Scientist: The target is a DUF4878 domain-containing protein from Nocardia terpenica: MIGCSESSEASPTQASQSPAAQVSTSKAISDPKSEEALKRRANDFNTLTVAKNWDGAWAFYSQRCQAKVESADSLKSLAEIAMKGRNQQLDPNGVTVRVTGSSAQVVTVDNDPSAPADAMKPRTWTFIDGQWMFDNC

The starting design is a 69-residue minibinder: MESEALRKFLKLFARYIERTKVGDDEESLKKAFEELITLMRNAFGGMSYESVKEIQEFFESEFREIRRR

Predicted structure:
Amino acid sequence: MIGCSESSEASPTQASQSPAAQVSTSKAISDPKSEEALKRRANDFNTLTVAKNWDGAWAFYSQRCQAKVESADSLKSLAEIAMKGRNQQLDPNGVTVRVTGSSAQVVTVDNDPSAPADAMKPRTWTFIDGQWMFDNC
Amino acid sequence: MESEALRKFLKLFARYIERTKVGDDEESLKKAFEELITLMRNAFGGMSYESVKEIQEFFESEFREIRRR
């Protein structure tokens, strides 16, 4: 048993423990907490905001941010005012992320020539209940 | 047209004040206004320069009207 029977797992309960010292179940599908998953989530969010689809974008806001804004209808109204005259040109290949545990800072290149300086400020995302959520409020 | 956007902002600001229970003194109203602007700047991908300027000028004008009786 010593060293020869990797397969058998001489454990009393038998090594019905996963054979793969390999990936976990979440890794076998896709790691939702990875930088790649965050970049995909951020690009989905950006696509919605560029399209001015604030109903769709609302679902990306954390509950904490949603409470501050109150409702998707309020988000839409605030966005109309805040983004008046803006032509966002968010570059899907220009997303940079910095992850620290369940928190992240995300920057997206905005090619709008009139974009204000703070358009490319890092925005906070937080991993909540299995998903990266927009938490910059 | 610009009046409509500013009217929408006024309604949202009034609702923000009501929801957060801020006082009606000058300092409290200024703080609430700055908090709402900060929320907007943080929640979106960079407010336009024109929007920031218009909202600030509108607030200053309305604040002077509020101080009058």

Where do they meet?

Colleague: Binder helices 1 and 2 cover a hydrophobic patch around target L78, I81 and A82, with binder F44 reaching target W54. The loop after helix 2 meets target R86, and salt bridges form with target E70, E80 and K84. All structures and outcomes here are computed, not measured.

Scientist: What do M40L and N42E in helix 2 do?

Colleague: The pair ranks lower. L40 keeps target L78 but loses methionine's contacts with I81 and A82. E42 gains a salt bridge to target K121, which may not make up for the lost packing.

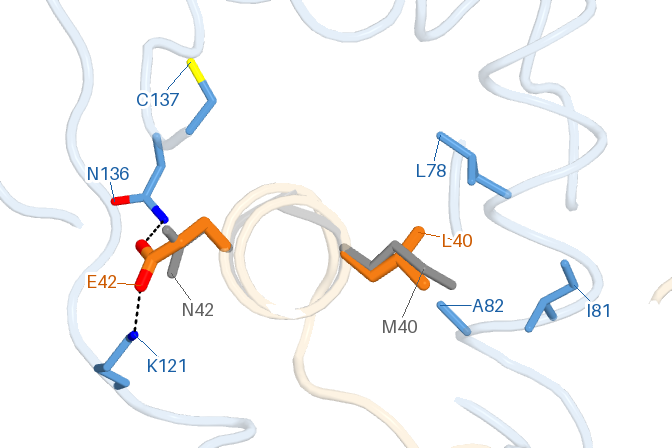
M40L and N42E near target L78, I81 and K121, with old side chains gray, new ones orange and target residues blue. Only one of the repeated predictions is pictured each time, with dashes for its possible hydrogen bonds; a bond that most other predictions lack is treated as absent in the text.

Scientist: And F44Y with Y49M?

Colleague: They are predicted to be strongly deleterious. Y44 hydrogen-bonds to the backbone of target L75 but loses M83 and R123. Binder position 49 has no lasting contact either way, so a hydroxyl in a hydrophobic pocket is the likelier cause.

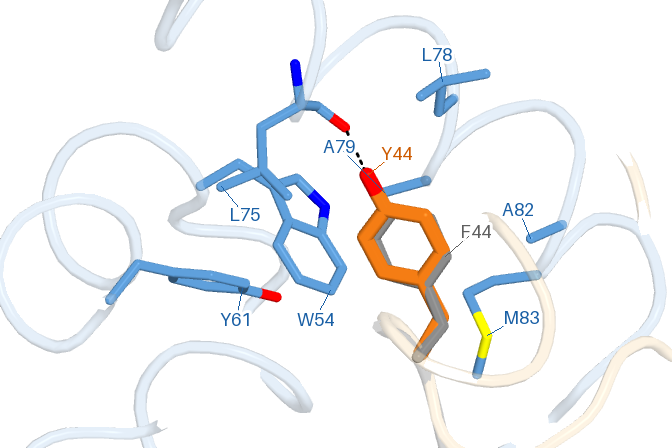
F44Y among target W54, L75 and M83.

Scientist: What about L36P and N42H?

Colleague: That variant ranks far lower and cannot be placed reliably on the target. Proline probably disrupts helix 2, which carries much of the interface.

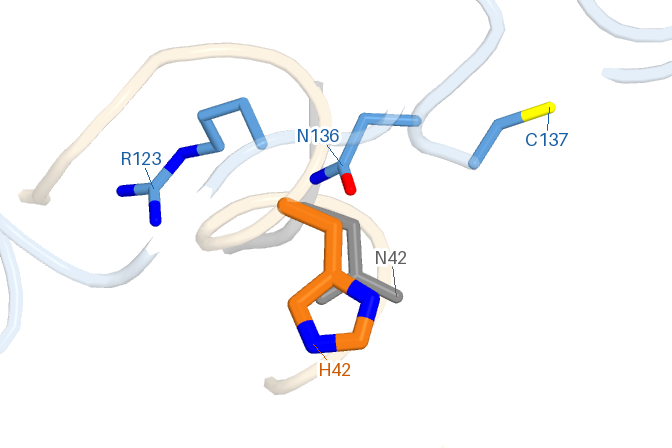
N42H near target R123, N136 and C137.

Scientist: How do R19L and G46Q fare?

Colleague: They rank much lower, leaving the binding geometry uncertain. Leucine cannot reproduce arginine's bonds to target E70 and the K68 backbone, and glutamine may restrict the binder's loop. Either could matter.

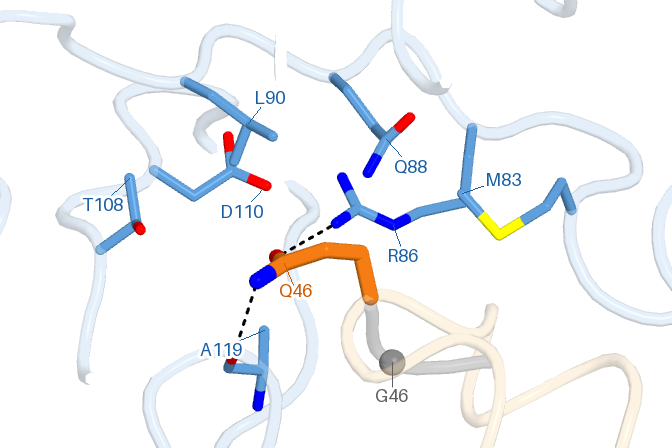
G46Q near target M83, R86 and A119.

Scientist: What happens with A5F, N42E, A43L and S51V?

Colleague: Together they are predicted to be beneficial, and all are carried forward. L43 packs against target Y61 and V69, where alanine offered a backbone hydrogen bond to Y61. F5 and V51, in helices 1 and 3, turn glancing contacts into packing against target K84. Added nonpolar surface plausibly helps, though no single mutation can take the credit.

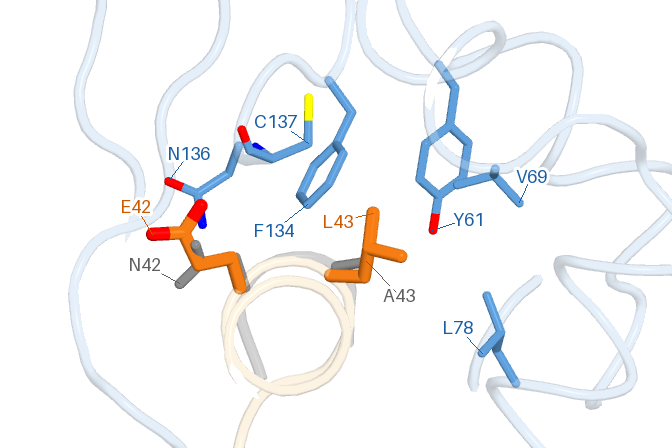
N42E and A43L near target Y61, V69 and N136.

Scientist: And R15Q, L43N, F44I and G46E on that design?

Colleague: The set ranks far lower, with no dependable pose. Replacing binder L43 and F44 probably undermines packing around target Y61 and W54, though the other mutations may contribute.

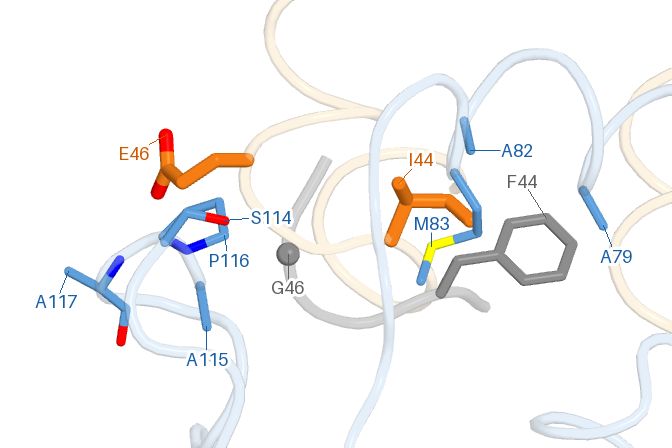
F44I and G46E, overlaid on the earlier design's pose, near target A82, M83 and P116.

Scientist: What does L43R do alone?

Colleague: It is predicted to be strongly deleterious. Arginine keeps target Y61 but loses V69, and binder L39 and E42 both lose target C137. This largely nonpolar spot seems unsuited to a long, charged side chain.

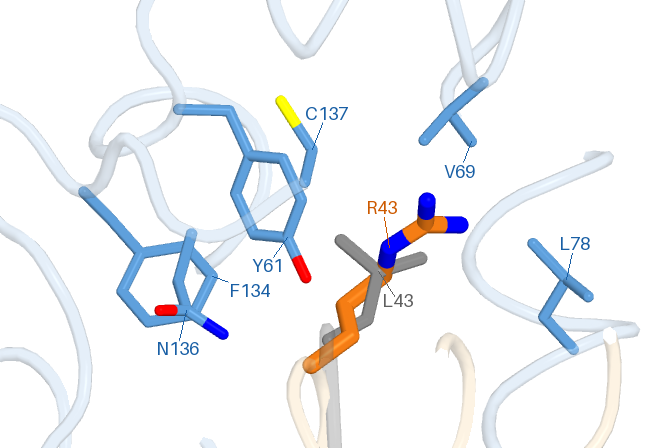
L43R near target Y61, V69 and C137.

Scientist: And K8T in helix 1?

Colleague: It is predicted to be neutral and is not kept. The salt bridge to target E80 disappears and threonine only grazes I81, suggesting that the bridge adds little.

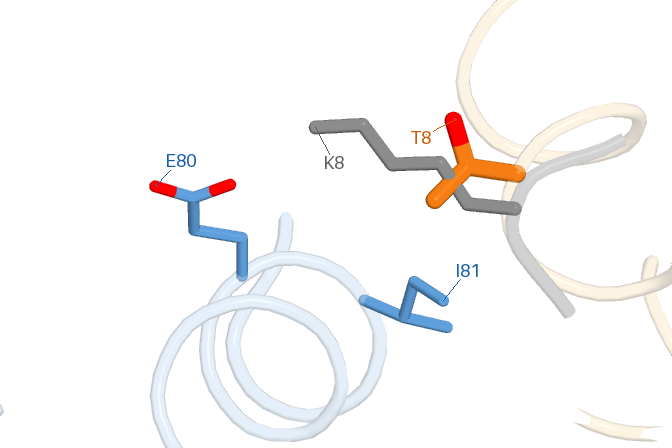
K8T beside target E80 and I81.

Scientist: How about F44L with G46R?

Colleague: This trial ranks far lower. The smaller L44 loses target L75, A82 and M83, while R46 gains packing against target M83, L90 and A119. An underfilled pocket may outweigh the loop's gains.

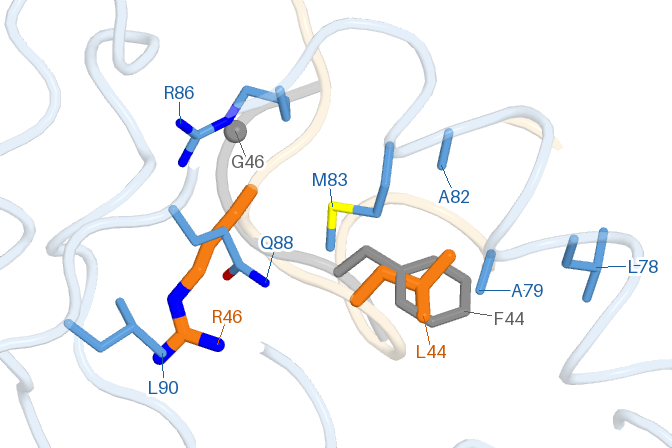
F44L and G46R near target A82, M83 and R86.

Scientist: What comes of L43H and V51L?

Colleague: They rank much lower. H43 hydrogen-bonds to target Y61 and trades V69 for L75, while L51 adds target A82. Binder E42 loses target C137. Burying a polar ring may cost more than its hydrogen bond returns.

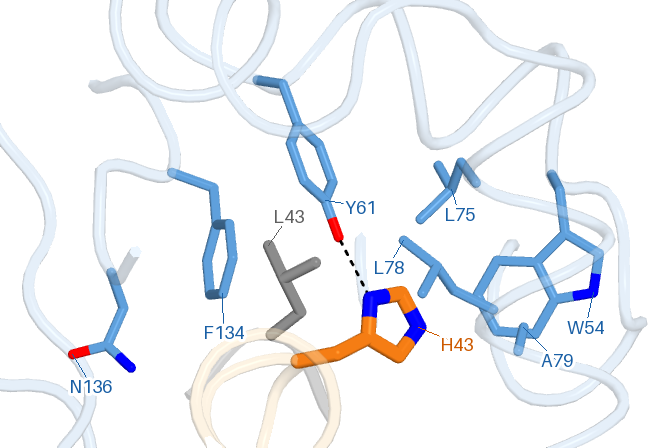
L43H near target Y61, L75 and F134.

Scientist: What about L36F?

Colleague: It ranks higher and joins the best design so far. Leucine hardly reaches target L78 from helix 2, whereas the larger ring packs against it, probably filling a gap over the hydrophobic patch.

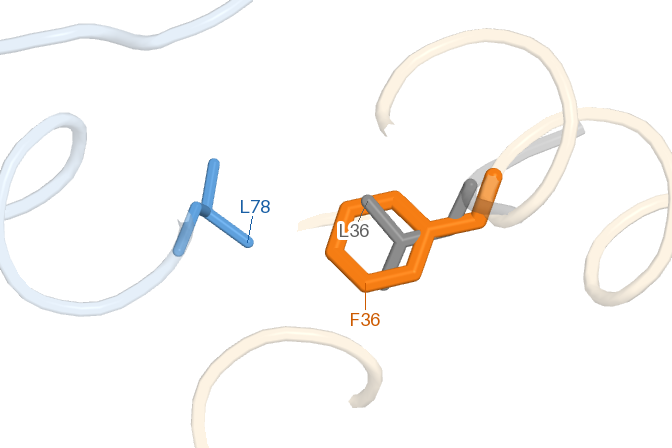
L36F beside target L78.

Scientist: And F36L, L43Q, F44M and S48K?

Colleague: The combination is predicted to be deleterious. L36 gives up the packing against target L78, Q43 loses target V69, and M44 loses target L75 and L78. New contacts, including those of K48 with target G85 and R86, apparently do not compensate.

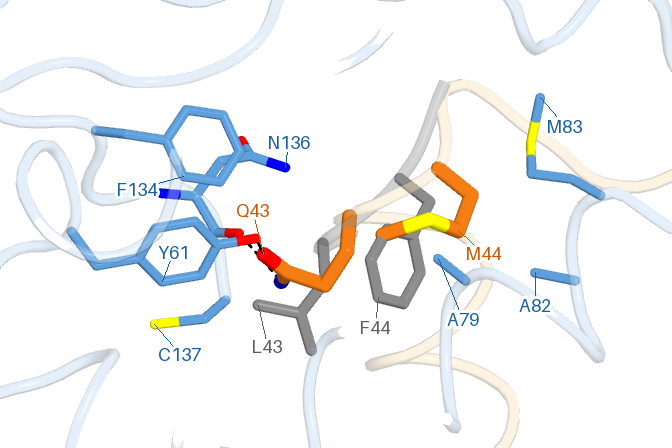
F44M and L43Q near target Y61, M83 and N136.

Scientist: How do K8T and G46W fare?

Colleague: They rank higher, and both are kept. W46 preserves glycine's backbone hydrogen bond to target R86 and spreads its ring over R86, S114, A115, P116 and A119. T8 keeps target I81 but loses the E80 bridge. Since K8T alone is neutral on an earlier design, tryptophan probably supplies the gain.

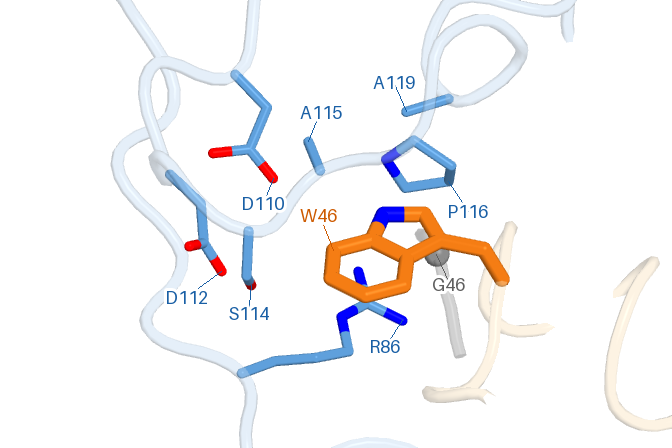
G46W near target R86, S114, P116 and A119.

Scientist: What does W46Q do?

Colleague: It ranks lower. Glutamine hydrogen-bonds to target A82 and R86 but loses S114, A115 and A119. That target loop seems to prefer a broad ring to extra polar bonds.

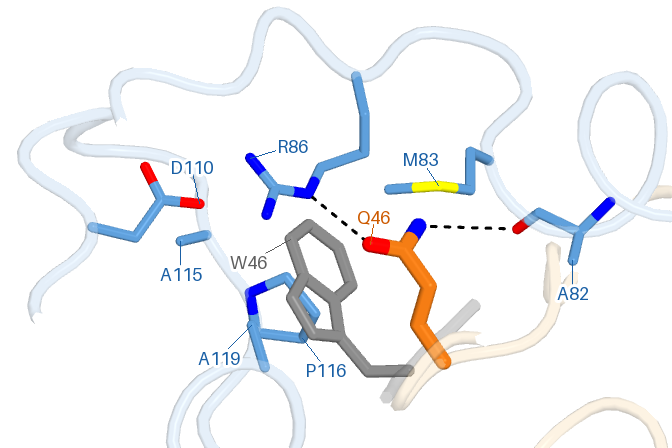
W46Q near target A82, R86 and P116.

Scientist: And R15Q in helix 1?

Colleague: The ranking is about the same, so R15 stays. Glutamine only brushes target E70 and S74, so the lost salt bridge to E70 looks dispensable, perhaps because binder R19 also pairs with that residue.

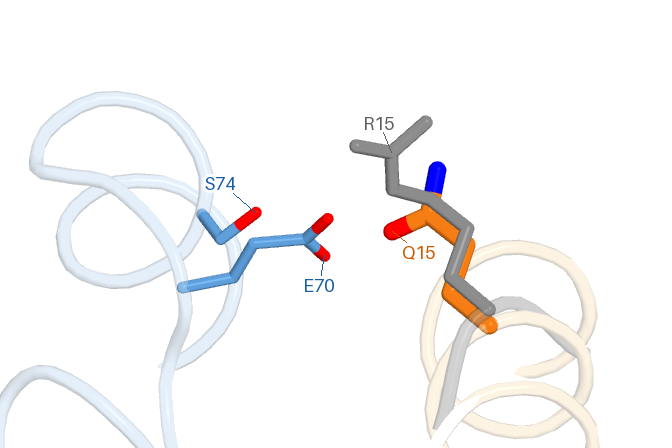
R15Q beside target E70 and S74.

Scientist: What about R41E in helix 2?

Colleague: It is predicted to be neutral and is not adopted. Neither side chain holds a persistent target contact, which may be why reversing the charge is tolerated.

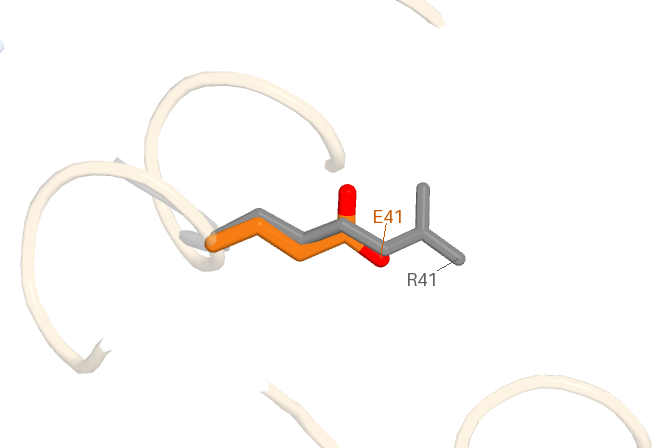
R41E, with no target residue close enough to show.

Scientist: What happens with L12D, L39Q, M40W and V51E?

Colleague: They rank far lower, and no trustworthy pose emerges. Binder L12 and M40 normally cover target L78, L39 meets target K68 and C137, and V51 meets target K84. Adding polarity and bulk plausibly spoils this packing, but the effects cannot be separated.

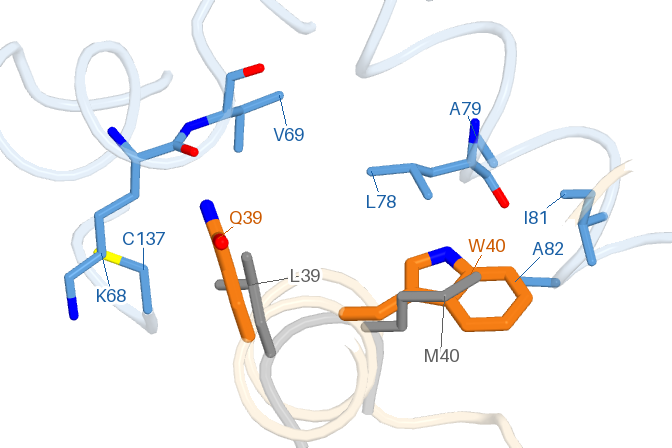
M40W and L39Q near target K68, L78 and I81.

Scientist: And R41K with E42H?

Colleague: The pair ranks about level with the best design so far and is left out. K41 stays clear of the target. Like glutamate, H42 packs against target C137 and bonds to N136 through its own backbone, which may explain the tolerance.

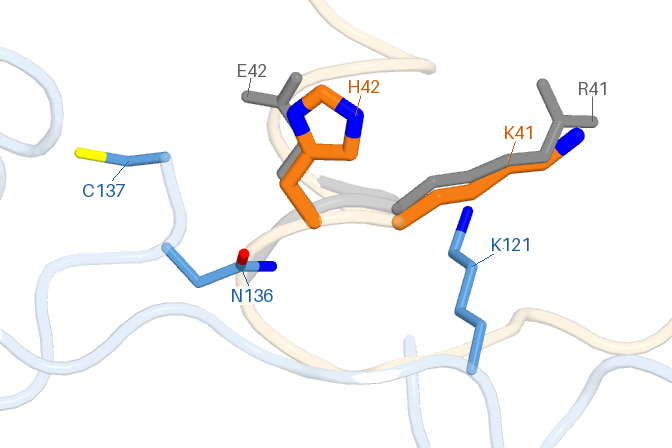
E42H and R41K with target K121, N136 and C137.

Scientist: How about R15E and F44W?

Colleague: They are predicted to be deleterious. E15 replaces a salt bridge with a like charge beside target E70, and W44 loses target W54. Repulsion, a poorer pocket fit or both could be responsible.

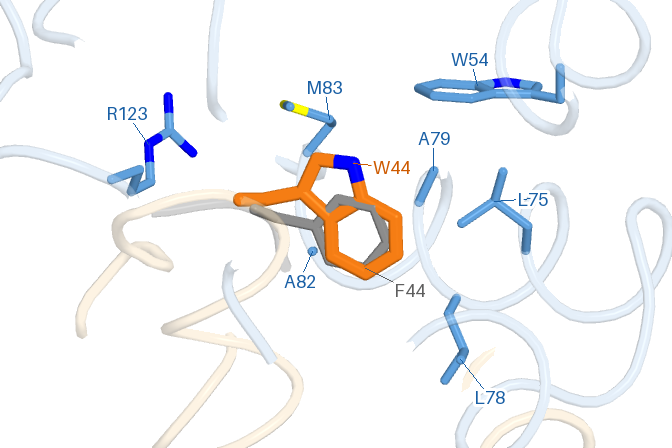
F44W among target W54, L78 and M83.

Scientist: Which design is best overall?

Colleague: The one carrying A5F, K8T, L36F, N42E, A43L, G46W and S51V. It ranks far higher than the start, with a confidently predicted interface: MESEFLRTFLKLFARYIERTKVGDDEESLKKAFEEFITLMRELFGWMSYEVVKEIQEFFESEFREIRRR

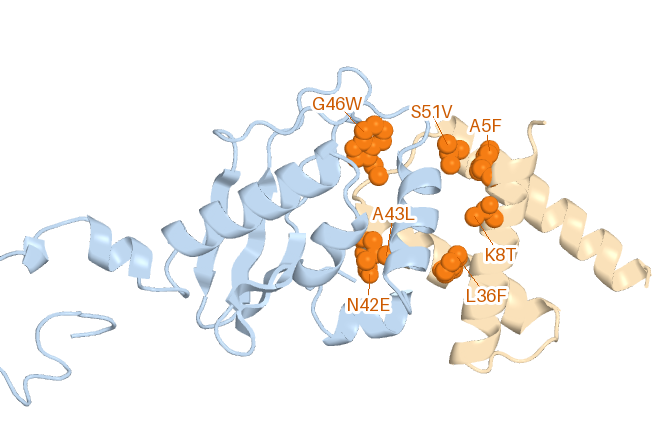
The final complex, with the target pale blue, the binder pale orange and the side chains that differ from the start as orange spheres.

Scientist: So what does this target want from a binder?

Colleague: The predictions favor well-fitted hydrophobic side chains on helix 2 and the following loop: F36 against target L78, L43 against target Y61 and V69, F44 in the pocket between target W54 and M83, and W46 across target R86 and the loop around P116. Binder F5, L12, L39, M40 and V51 extend that packing, and R19 pairs with target E70. Binder positions 8, 41 and 42 tolerate some polar swaps, and position 15 accepts glutamine.

The predictions disfavor polar or charged residues at binder position 43 and glutamine at 46. Replacing F44, putting proline in helix 2 and placing an acid beside target E70 also look worth avoiding, although that evidence comes only from combined mutations.